Engineer: The target is a DUF4286 family protein from Bacteroidota, with this sequence: MILYNITISVDASCAKDWLNYMVEEHIPAVLATGHFRDYKLCRVEGDEQGGETYAVQYIAHSPAAFNKYQTECAPSLQAEFNKKWGDKVASFRTILPVLHEGKAS

The starting minibinder has this sequence: SEAERIRRAKRGILRELYEELLEVLEAAGPGSVEQAEEIIEEMAELAGVLPGPVKRLFIRVVKRAGIEDKATMRAFAEFLKDQLLTQLTIRYQ

Here is the predicted structure of the unmutated complex.
Amino acid sequence: MILYNITISVDASCAKDWLNYMVEEHIPAVLATGHFRDYKLCRVEGDEQGGETYAVQYIAHSPAAFNKYQTECAPSLQAEFNKKWGDKVASFRTILPVLHEGKAS
Amino acid sequence: SEAERIRRAKRGILRELYEELLEVLEAAGPGSVEQAEEIIEEMAELAGVLPGPVKRLFIRVVKRAGIEDKATMRAFAEFLKDQLLTQLTIRYQ
């Protein structure tokens, strides 16, 4: 499995609208590709003047599913996001192969 | 066209700023974080992107990884350059 983490800095003036867009449009579109099991949208705690930081984390089914997403789906989804938000938010992506996972018993 | 000519010129300047950013991050010396912030601000303004989010993201990456983490600093700089080149394309179609 791959944990696909996106850290996003959002200006305070547009954080609410950006968050609504993520929940209502962008994340559903990413999940609709079928390559991800689930997601978490988190606010990163800490003092940041004038803005907020979020982490969006997707779990891809496999490295192969993630590679197909990156090749076939990501360009158009990122283009739509960038057209609307690219001048107002900053993001940094980290690709994390999952070495181990479990549940509390 | 006028837009295409401006875009080409700004893309050239952006790439030069990117190379300056890489040099500052590679040096990782006293004042490198502040110098990098200034270059990042120039890059963002050139591309018509709000500098605040970009600078805040940079500072968070530095606090987490450390300026001496060359692989992370280079990855951030490269990602920023590509993001801003994309915004120049959108702005000057």
């Amino acid at each position: 499995m791959i944990l696909y983490n996106i850290t996003i800095s959002v200006d305070a003036s547009c954080a609410k609208d950006w968050l609504n867009y993520m929940v209502e449009e962008h994340i559903p579109a990413v999940l609709a590709t079928g390559h991800f099991r689930d997601y978490k949208l988190c606010r990163v705690e800490g003092d940041e003047q004038g803005g907020e930081t979020y982490a969006v984390q997707y779990i891809a089914h496999s490295p192969a599913a993630f590679n197909k997403y990156q090749t076939e789906c990501a360009p158009s989804l990122q283009a739509e996001f960038n057209k609307k938000w690219g001048d107002k938010v900053a993001s940094f992506r980290t690709i994390l192969p999952v070495l181990h996972e479990g549940k509390a018993s | 066209s006028e837009a295409e000519r401006i875009r080409r010129a700004k893309r050239g300047i952006l790439r030069e700023l990117y190379e300056e950013l890489l040099e500052v991050l590679e040096a990782a010396g006293p004042g490198s974080v502040e110098q990098a912030e200034e270059i990042i601000e120039e890059m963002a303004e050139l591309a018509g992107v709000l500098p605040g989010p970009v600078k805040r993201l940079f500072i968070r990456v530095v606090k987490r990884a450390g300026i001496e983490d060359k692989a992370t600093m280079r990855a951030f700089a490269e990602f920023l350059k590509d993001q801003l080149l994309t915004q120049l394309t959108i702005r000057y179609q």

Analyst: Every structure and binding outcome here is a computational prediction, and none comes from an assay.

Engineer: The first trial is I90E, in the binder's helix 4. Would this variant be a stronger or a weaker candidate for binding the target?

Analyst: Far weaker, the prediction suggests. Binder Ile90 rests against target Asn82, and with glutamate there the complex has no reliable predicted arrangement. A charged group probably substitutes poorly for that nonpolar packing. The start remains the working design.

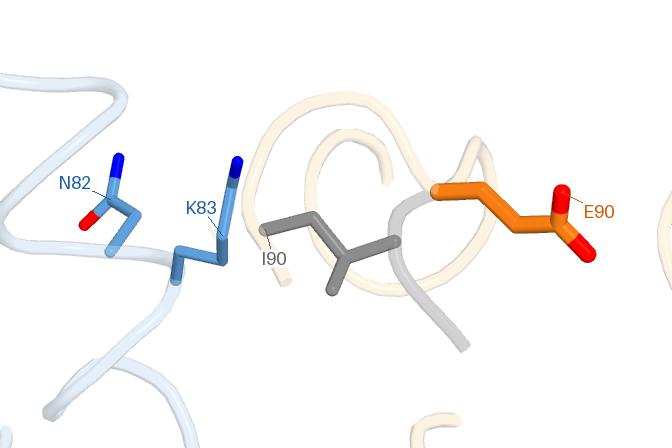
I90E overlaid on the earlier design's pose, with the old side chain gray, the new one orange, and target Asn82 and Lys83 blue. Here and below, any dashes link polar atoms that lie close in one sampled model; the text goes by what most predictions agree on, which may be fewer bonds.

Engineer: True or false: with F76Y, also in helix 4, the binder no longer binds as well as the working design.

Analyst: False; it is predicted to bind better. Either ring lies against target Phe92, and binder Arg60 gains contact with target Val44. Tyrosine keeps the aromatic packing while adding polarity, though no contact explains how its hydroxyl helps. F76Y is carried forward.

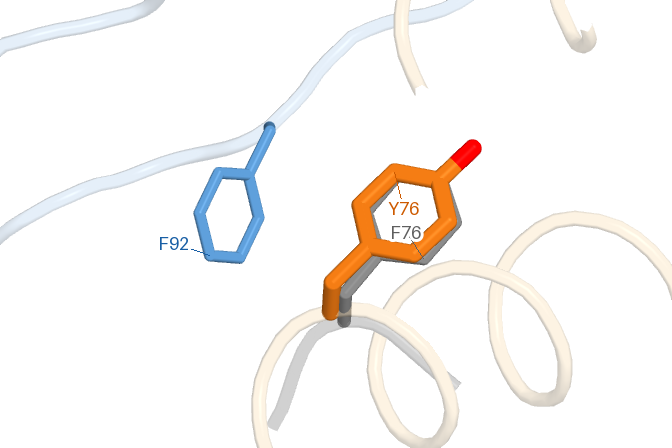
F76Y beside target Phe92.

Engineer: Does K63R, in helix 3, make the association less stable?

Analyst: Yes, the modelled association becomes far less stable. Neither lysine nor arginine here touches the target consistently, and both are positive, so the contacts leave this loss unexplained. The binder keeps Lys63.

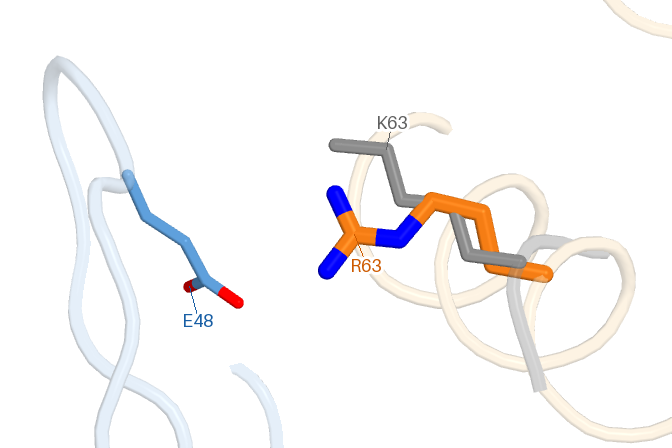
K63R with target Glu48.

Engineer: Does R56L, in the same helix, make the binder hold the target more tightly than the working design does?

Analyst: No, far less tightly, by prediction. Binder Arg56 forms a salt bridge with target Asp11 and hydrogen bonds to the backbone of target Gln49 and Gly50. Leucine's side chain can do neither, which may be why this variant cannot be placed on the target with confidence.

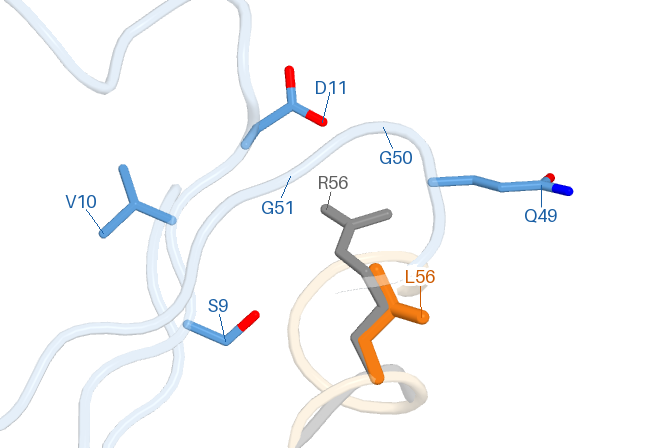
R56L superimposed on the earlier pose, near target Asp11, Gln49 and Gly50.

Engineer: Does R56K bring about stronger binding?

Analyst: No, predicted binding weakens sharply, and the bound arrangement is uncertain. Lysine keeps the positive charge but is shorter and lacks arginine's broad guanidinium group. That reach and shape seem necessary to engage target Asp11 and the target's loop backbone together.

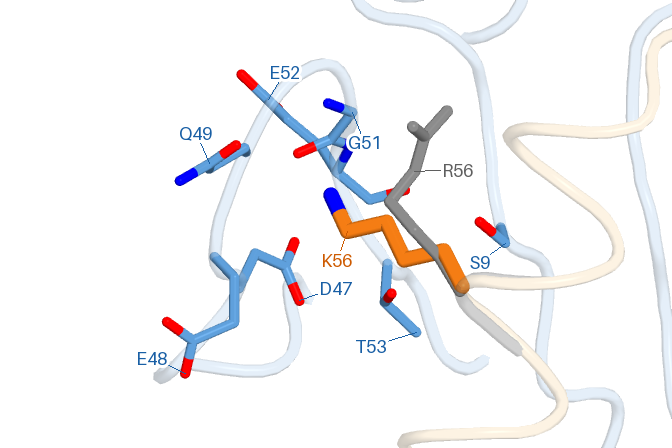
R56K laid over the earlier pose, with target Ser9, Glu48, Gln49 and Gly51.

Engineer: Would R56D make a stronger or a weaker candidate?

Analyst: A much weaker one is expected, again without a dependable binding position. Aspartate gives up arginine's hydrogen-bond donors and would bring negative charge toward target Asp11, plausibly turning attraction into repulsion. Arg56 stays in the working design.

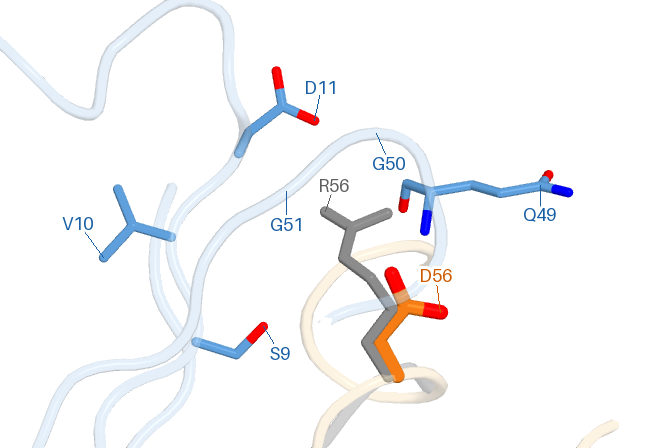
R56D overlaid on the earlier pose, near target Asp11, Gln49 and Gly50.

Engineer: True or false: with V54I, in helix 3, the binder no longer binds as well.

Analyst: True, it is predicted to bind less well. Isoleucine touches target Ala90 just as valine does, but binder Arg60 loses its hydrogen bond to target Thr53. The altered shape may shift how the helix sits. The binder retains Val54.

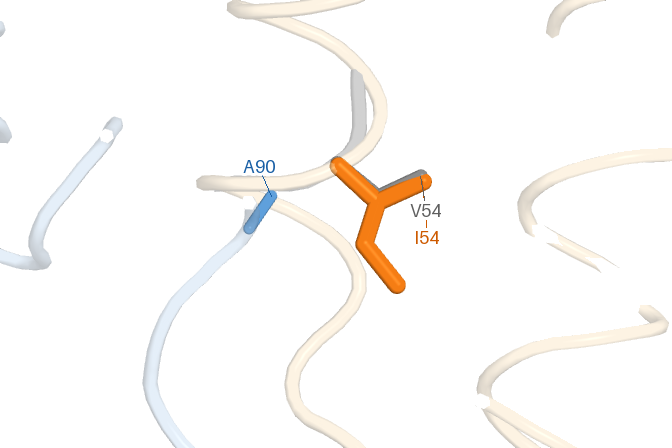
V54I beside target Ala90.

Engineer: Does L50N, in the loop before helix 3, make the association less stable?

Analyst: Yes, its computed stability falls steeply. The backbone hydrogen bond to target Asp87 persists, while leucine's packing against target Lys88 gives way to a hydrogen bond with target Asp11. That exchange does not clearly explain so large a drop. Leucine stays.

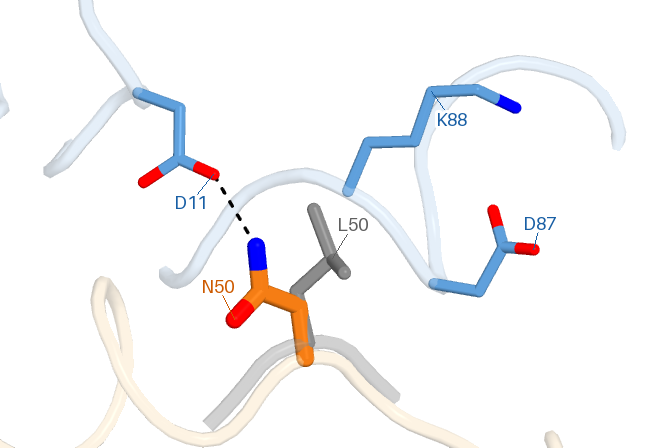
L50N with target Asp11, Asp87 and Lys88.

Engineer: Does the F79Q variant, changed in helix 4, bind more tightly than the working design?

Analyst: Yes, far more tightly in the prediction. Binder Phe79 lies across target Ser91, Phe92 and Arg93. Glutamine gives up Ser91, keeps the others and adds a hydrogen bond to the backbone of target Arg93. Binder Thr72 also comes against target Phe92. The amide probably satisfies a polar backbone group on this strand, which a phenyl ring cannot do. The working design is now F76Y+F79Q.

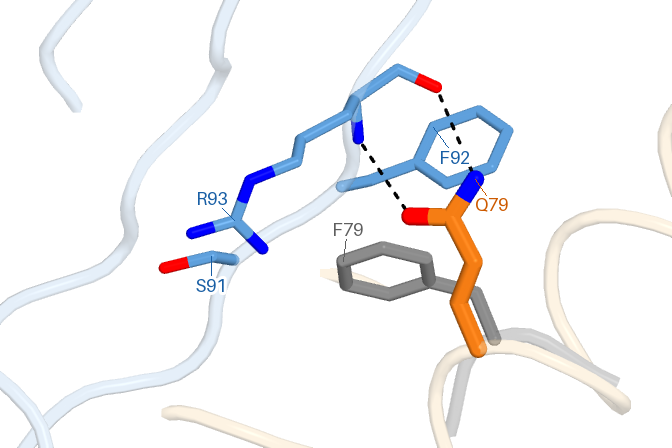
F79Q alongside target Ser91, Phe92 and Arg93.

Engineer: Does V54H bring about stronger binding than that design's?

Analyst: No; predicted binding roughly matches it. Histidine keeps valine's contact with target Ala90, and binder Arg60 gains packing against target Glu48. A larger side chain evidently fits in this design, so bulk alone is a poor explanation for the isoleucine result. Valine is retained.

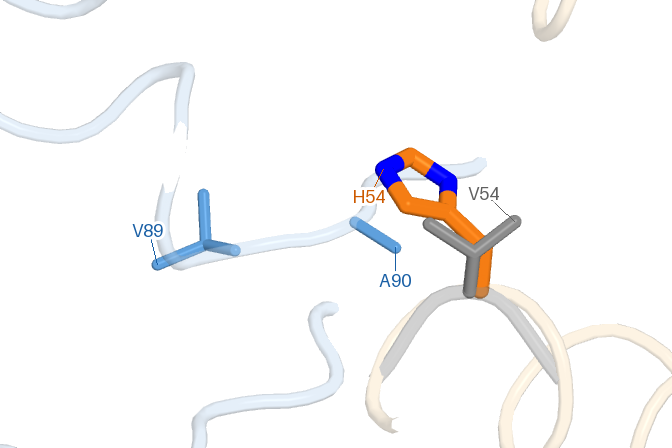
V54H next to target Val89 and Ala90.

Engineer: Would I59R, in helix 3, give a stronger or a weaker candidate?

Analyst: Neither; it is modelled as about equivalent. Neither side chain makes lasting contact with the target, so the added charge seems to have no partner there. The replacement is not kept.

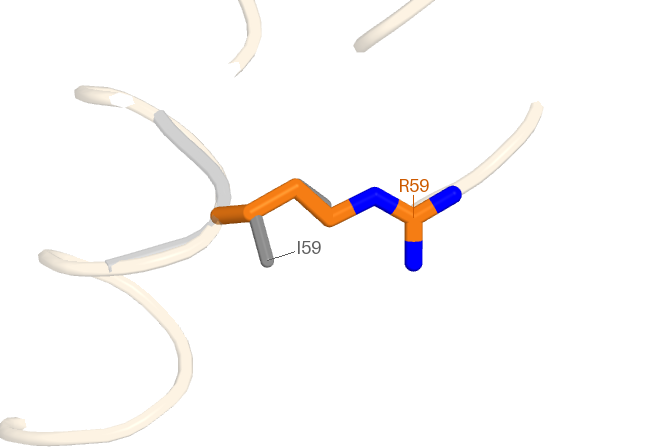
I59R, with no target residue close enough to be drawn.

Engineer: True or false: with R60H, one position along, the binder no longer binds as well.

Analyst: False; it is expected to bind about as well. Binder Arg60 lies against target Val44 and Thr53 and forms a salt bridge with target Glu48, whereas histidine only grazes target Thr7, Val44 and Thr53. Other gains may compensate: binder Arg56 hydrogen bonds to target Ser9 and touches target Gly51, and binder Gln87 bonds to the backbone of target Asn82. Arginine stays.

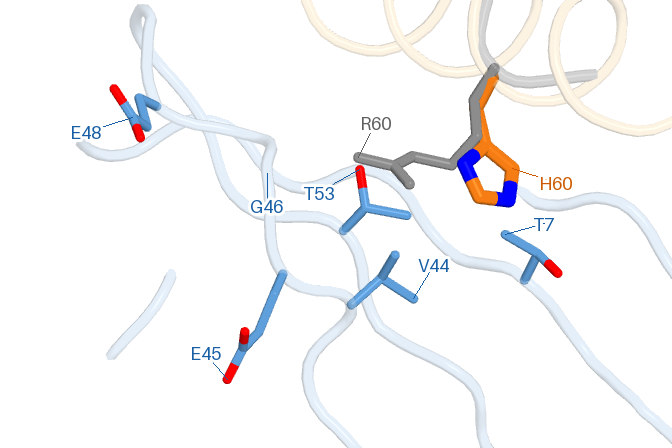
R60H among target Thr7, Val44, Glu48 and Thr53.

Engineer: Does R60K make the association less stable?

Analyst: No, predicted stability is about the same. Lysine preserves the salt bridge to target Glu48 and the packing against target Val44 and Thr53. Binder position 60 appears much less demanding than position 56. The working design is unchanged.

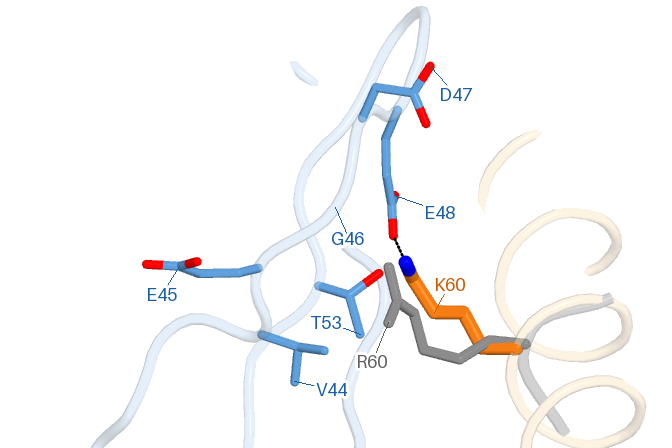
R60K with target Val44, Glu48 and Thr53.

Engineer: Back in the loop, does the L50G variant bind more tightly?

Analyst: No, about as tightly, as computed. Glycine loses leucine's packing against target Asp11 and Lys88 but keeps the backbone hydrogen bond to target Asp87. Binder Arg56 trades its bond to target Gly50 for contact with target Gly51. Leucine's side chain seems dispensable in this design, though it is retained.

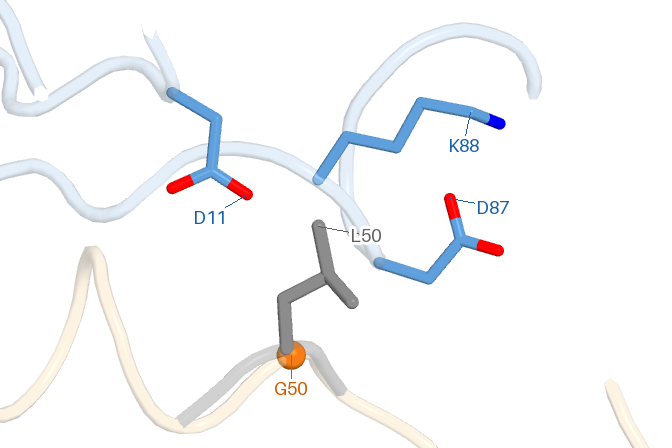
L50G near target Asp11, Asp87 and Lys88.

Engineer: Does L50K bring about stronger binding?

Analyst: No; modelled binding is on a par with the working design's. Lysine forms a salt bridge with target Asp11 and keeps the contacts with target Asp87 and Lys88. Binder Pro53 reaches target Val10, while binder Arg56 again exchanges target Gly50 for Gly51. Gains and losses may cancel, and the replacement is not adopted.

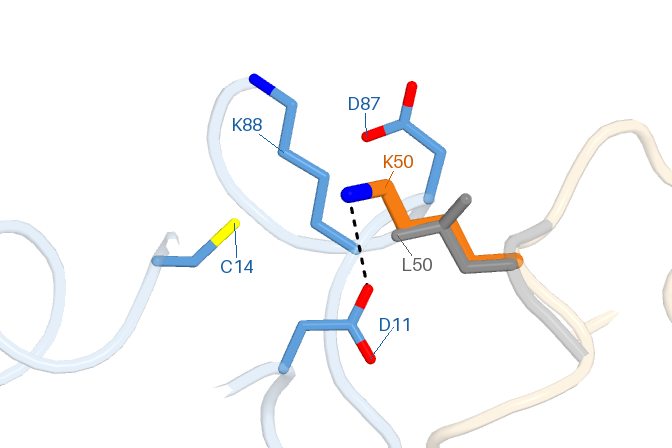
L50K with target Asp11, Cys14, Asp87 and Lys88.

Engineer: Would L50R be a stronger or a weaker candidate?

Analyst: Neither; the prediction is about equivalent. Arginine makes the same contacts as lysine, including the bridge to target Asp11, with the same shifts elsewhere. A salt bridge can add little when water already solvates both charges well, which may apply here. The binder keeps Leu50.

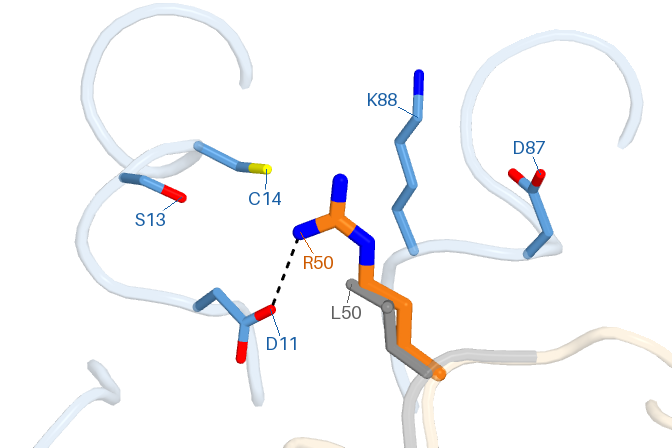
L50R with target Asp11, Ser13, Asp87 and Lys88.

Engineer: True or false: with Q87H, in helix 4, the binder no longer binds as well.

Analyst: True, its predicted binding is weaker. Glutamine touches target Gly86, and histidine reaches target Asp87 as well, but binder Thr86 and Ile90 both lose contact with target Asn82. The rigid ring may ease the end of the helix away from the target. Glutamine stays.

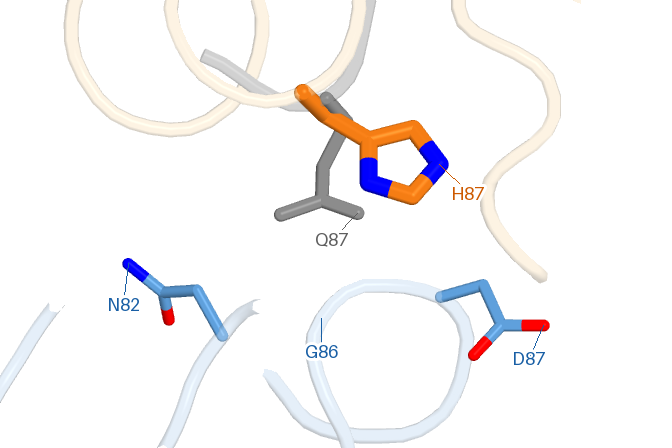
Q87H beside target Asn82, Gly86 and Asp87.

Engineer: Does Q79Y make the association less stable?

Analyst: Yes, far less stable by prediction, with no trustworthy bound arrangement. Binder Gln79 fits against target Phe92 and Arg93 and bonds to the latter's backbone. Tyrosine can form hydrogen bonds too, but its bulky ring probably cannot put the hydroxyl where the amide sits. Both aromatic residues tried here trail glutamine, which is kept.

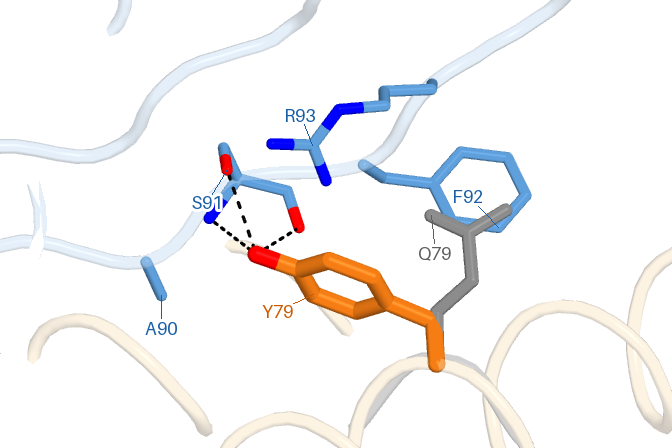
Q79Y alongside target Ala90, Ser91, Phe92 and Arg93.

Engineer: Does L57A, in helix 3, bring about stronger binding?

Analyst: No, computed binding weakens greatly, and the binder's placement becomes uncertain. Binder Leu57 covers target Thr7, Ala90, Ser91 and Phe92. Alanine's methyl group is probably too small to fill that space against the strands, so leucine stays.

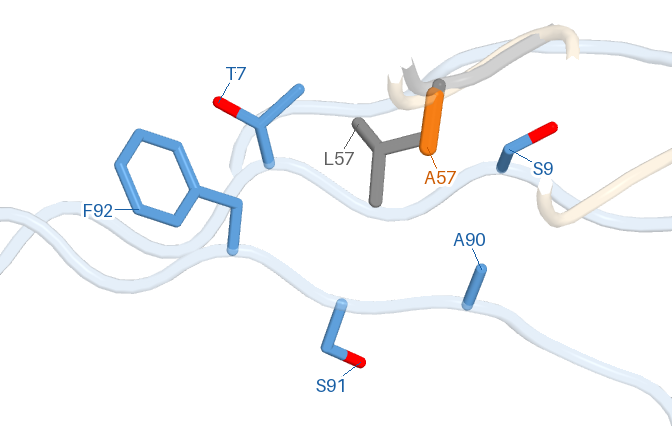
L57A superimposed on the earlier pose, with target Thr7, Ala90, Ser91 and Phe92.

Engineer: Which design is best overall?

Analyst: F76Y+F79Q, which has a confidently modelled interface and is predicted to bind far better than the start. Its sequence is: SEAERIRRAKRGILRELYEELLEVLEAAGPGSVEQAEEIIEEMAELAGVLPGPVKRLFIRVVKRAGIEDKATMRAYAEQLKDQLLTQLTIRYQ

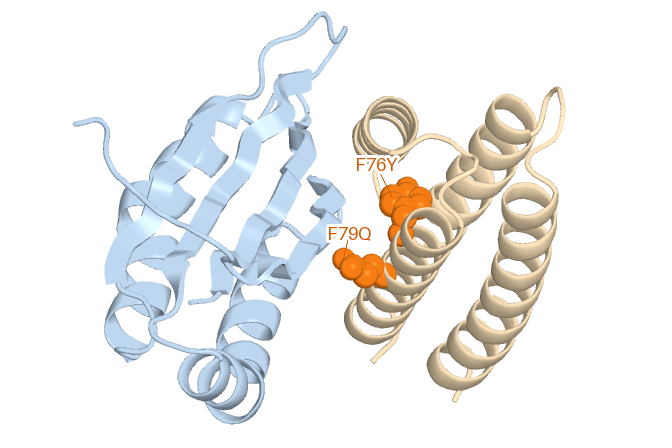
The whole final complex, with the target pale blue, the binder pale orange, and the side chains of F76Y+F79Q as orange spheres.

Engineer: What does this target want from a binder?

Analyst: The predictions favor nonpolar packing on the target's strands, flanked by well-placed polar groups. On the binder, that means leucine at 57 over target Ala90 to Phe92, tyrosine at 76 against target Phe92, and glutamine at 79 for the backbone of target Arg93. They also favor arginine at 56, linking target Asp11 to the nearby target loop, and Gln87 and Ile90 to keep the end of helix 4 against target Gly86 and Asn82.

They disfavor replacing binder Arg56, even with lysine, shrinking Leu57 to alanine, and placing an aromatic ring at 79, histidine at 87 or glutamate at 90. V54I, L50N and K63R also fare worse, for less evident reasons. With Gln79 present, the binder tolerates glycine, lysine or arginine at 50, histidine at 54, arginine at 59, and histidine or lysine at 60. None of those improves predicted binding, even where a new salt bridge forms.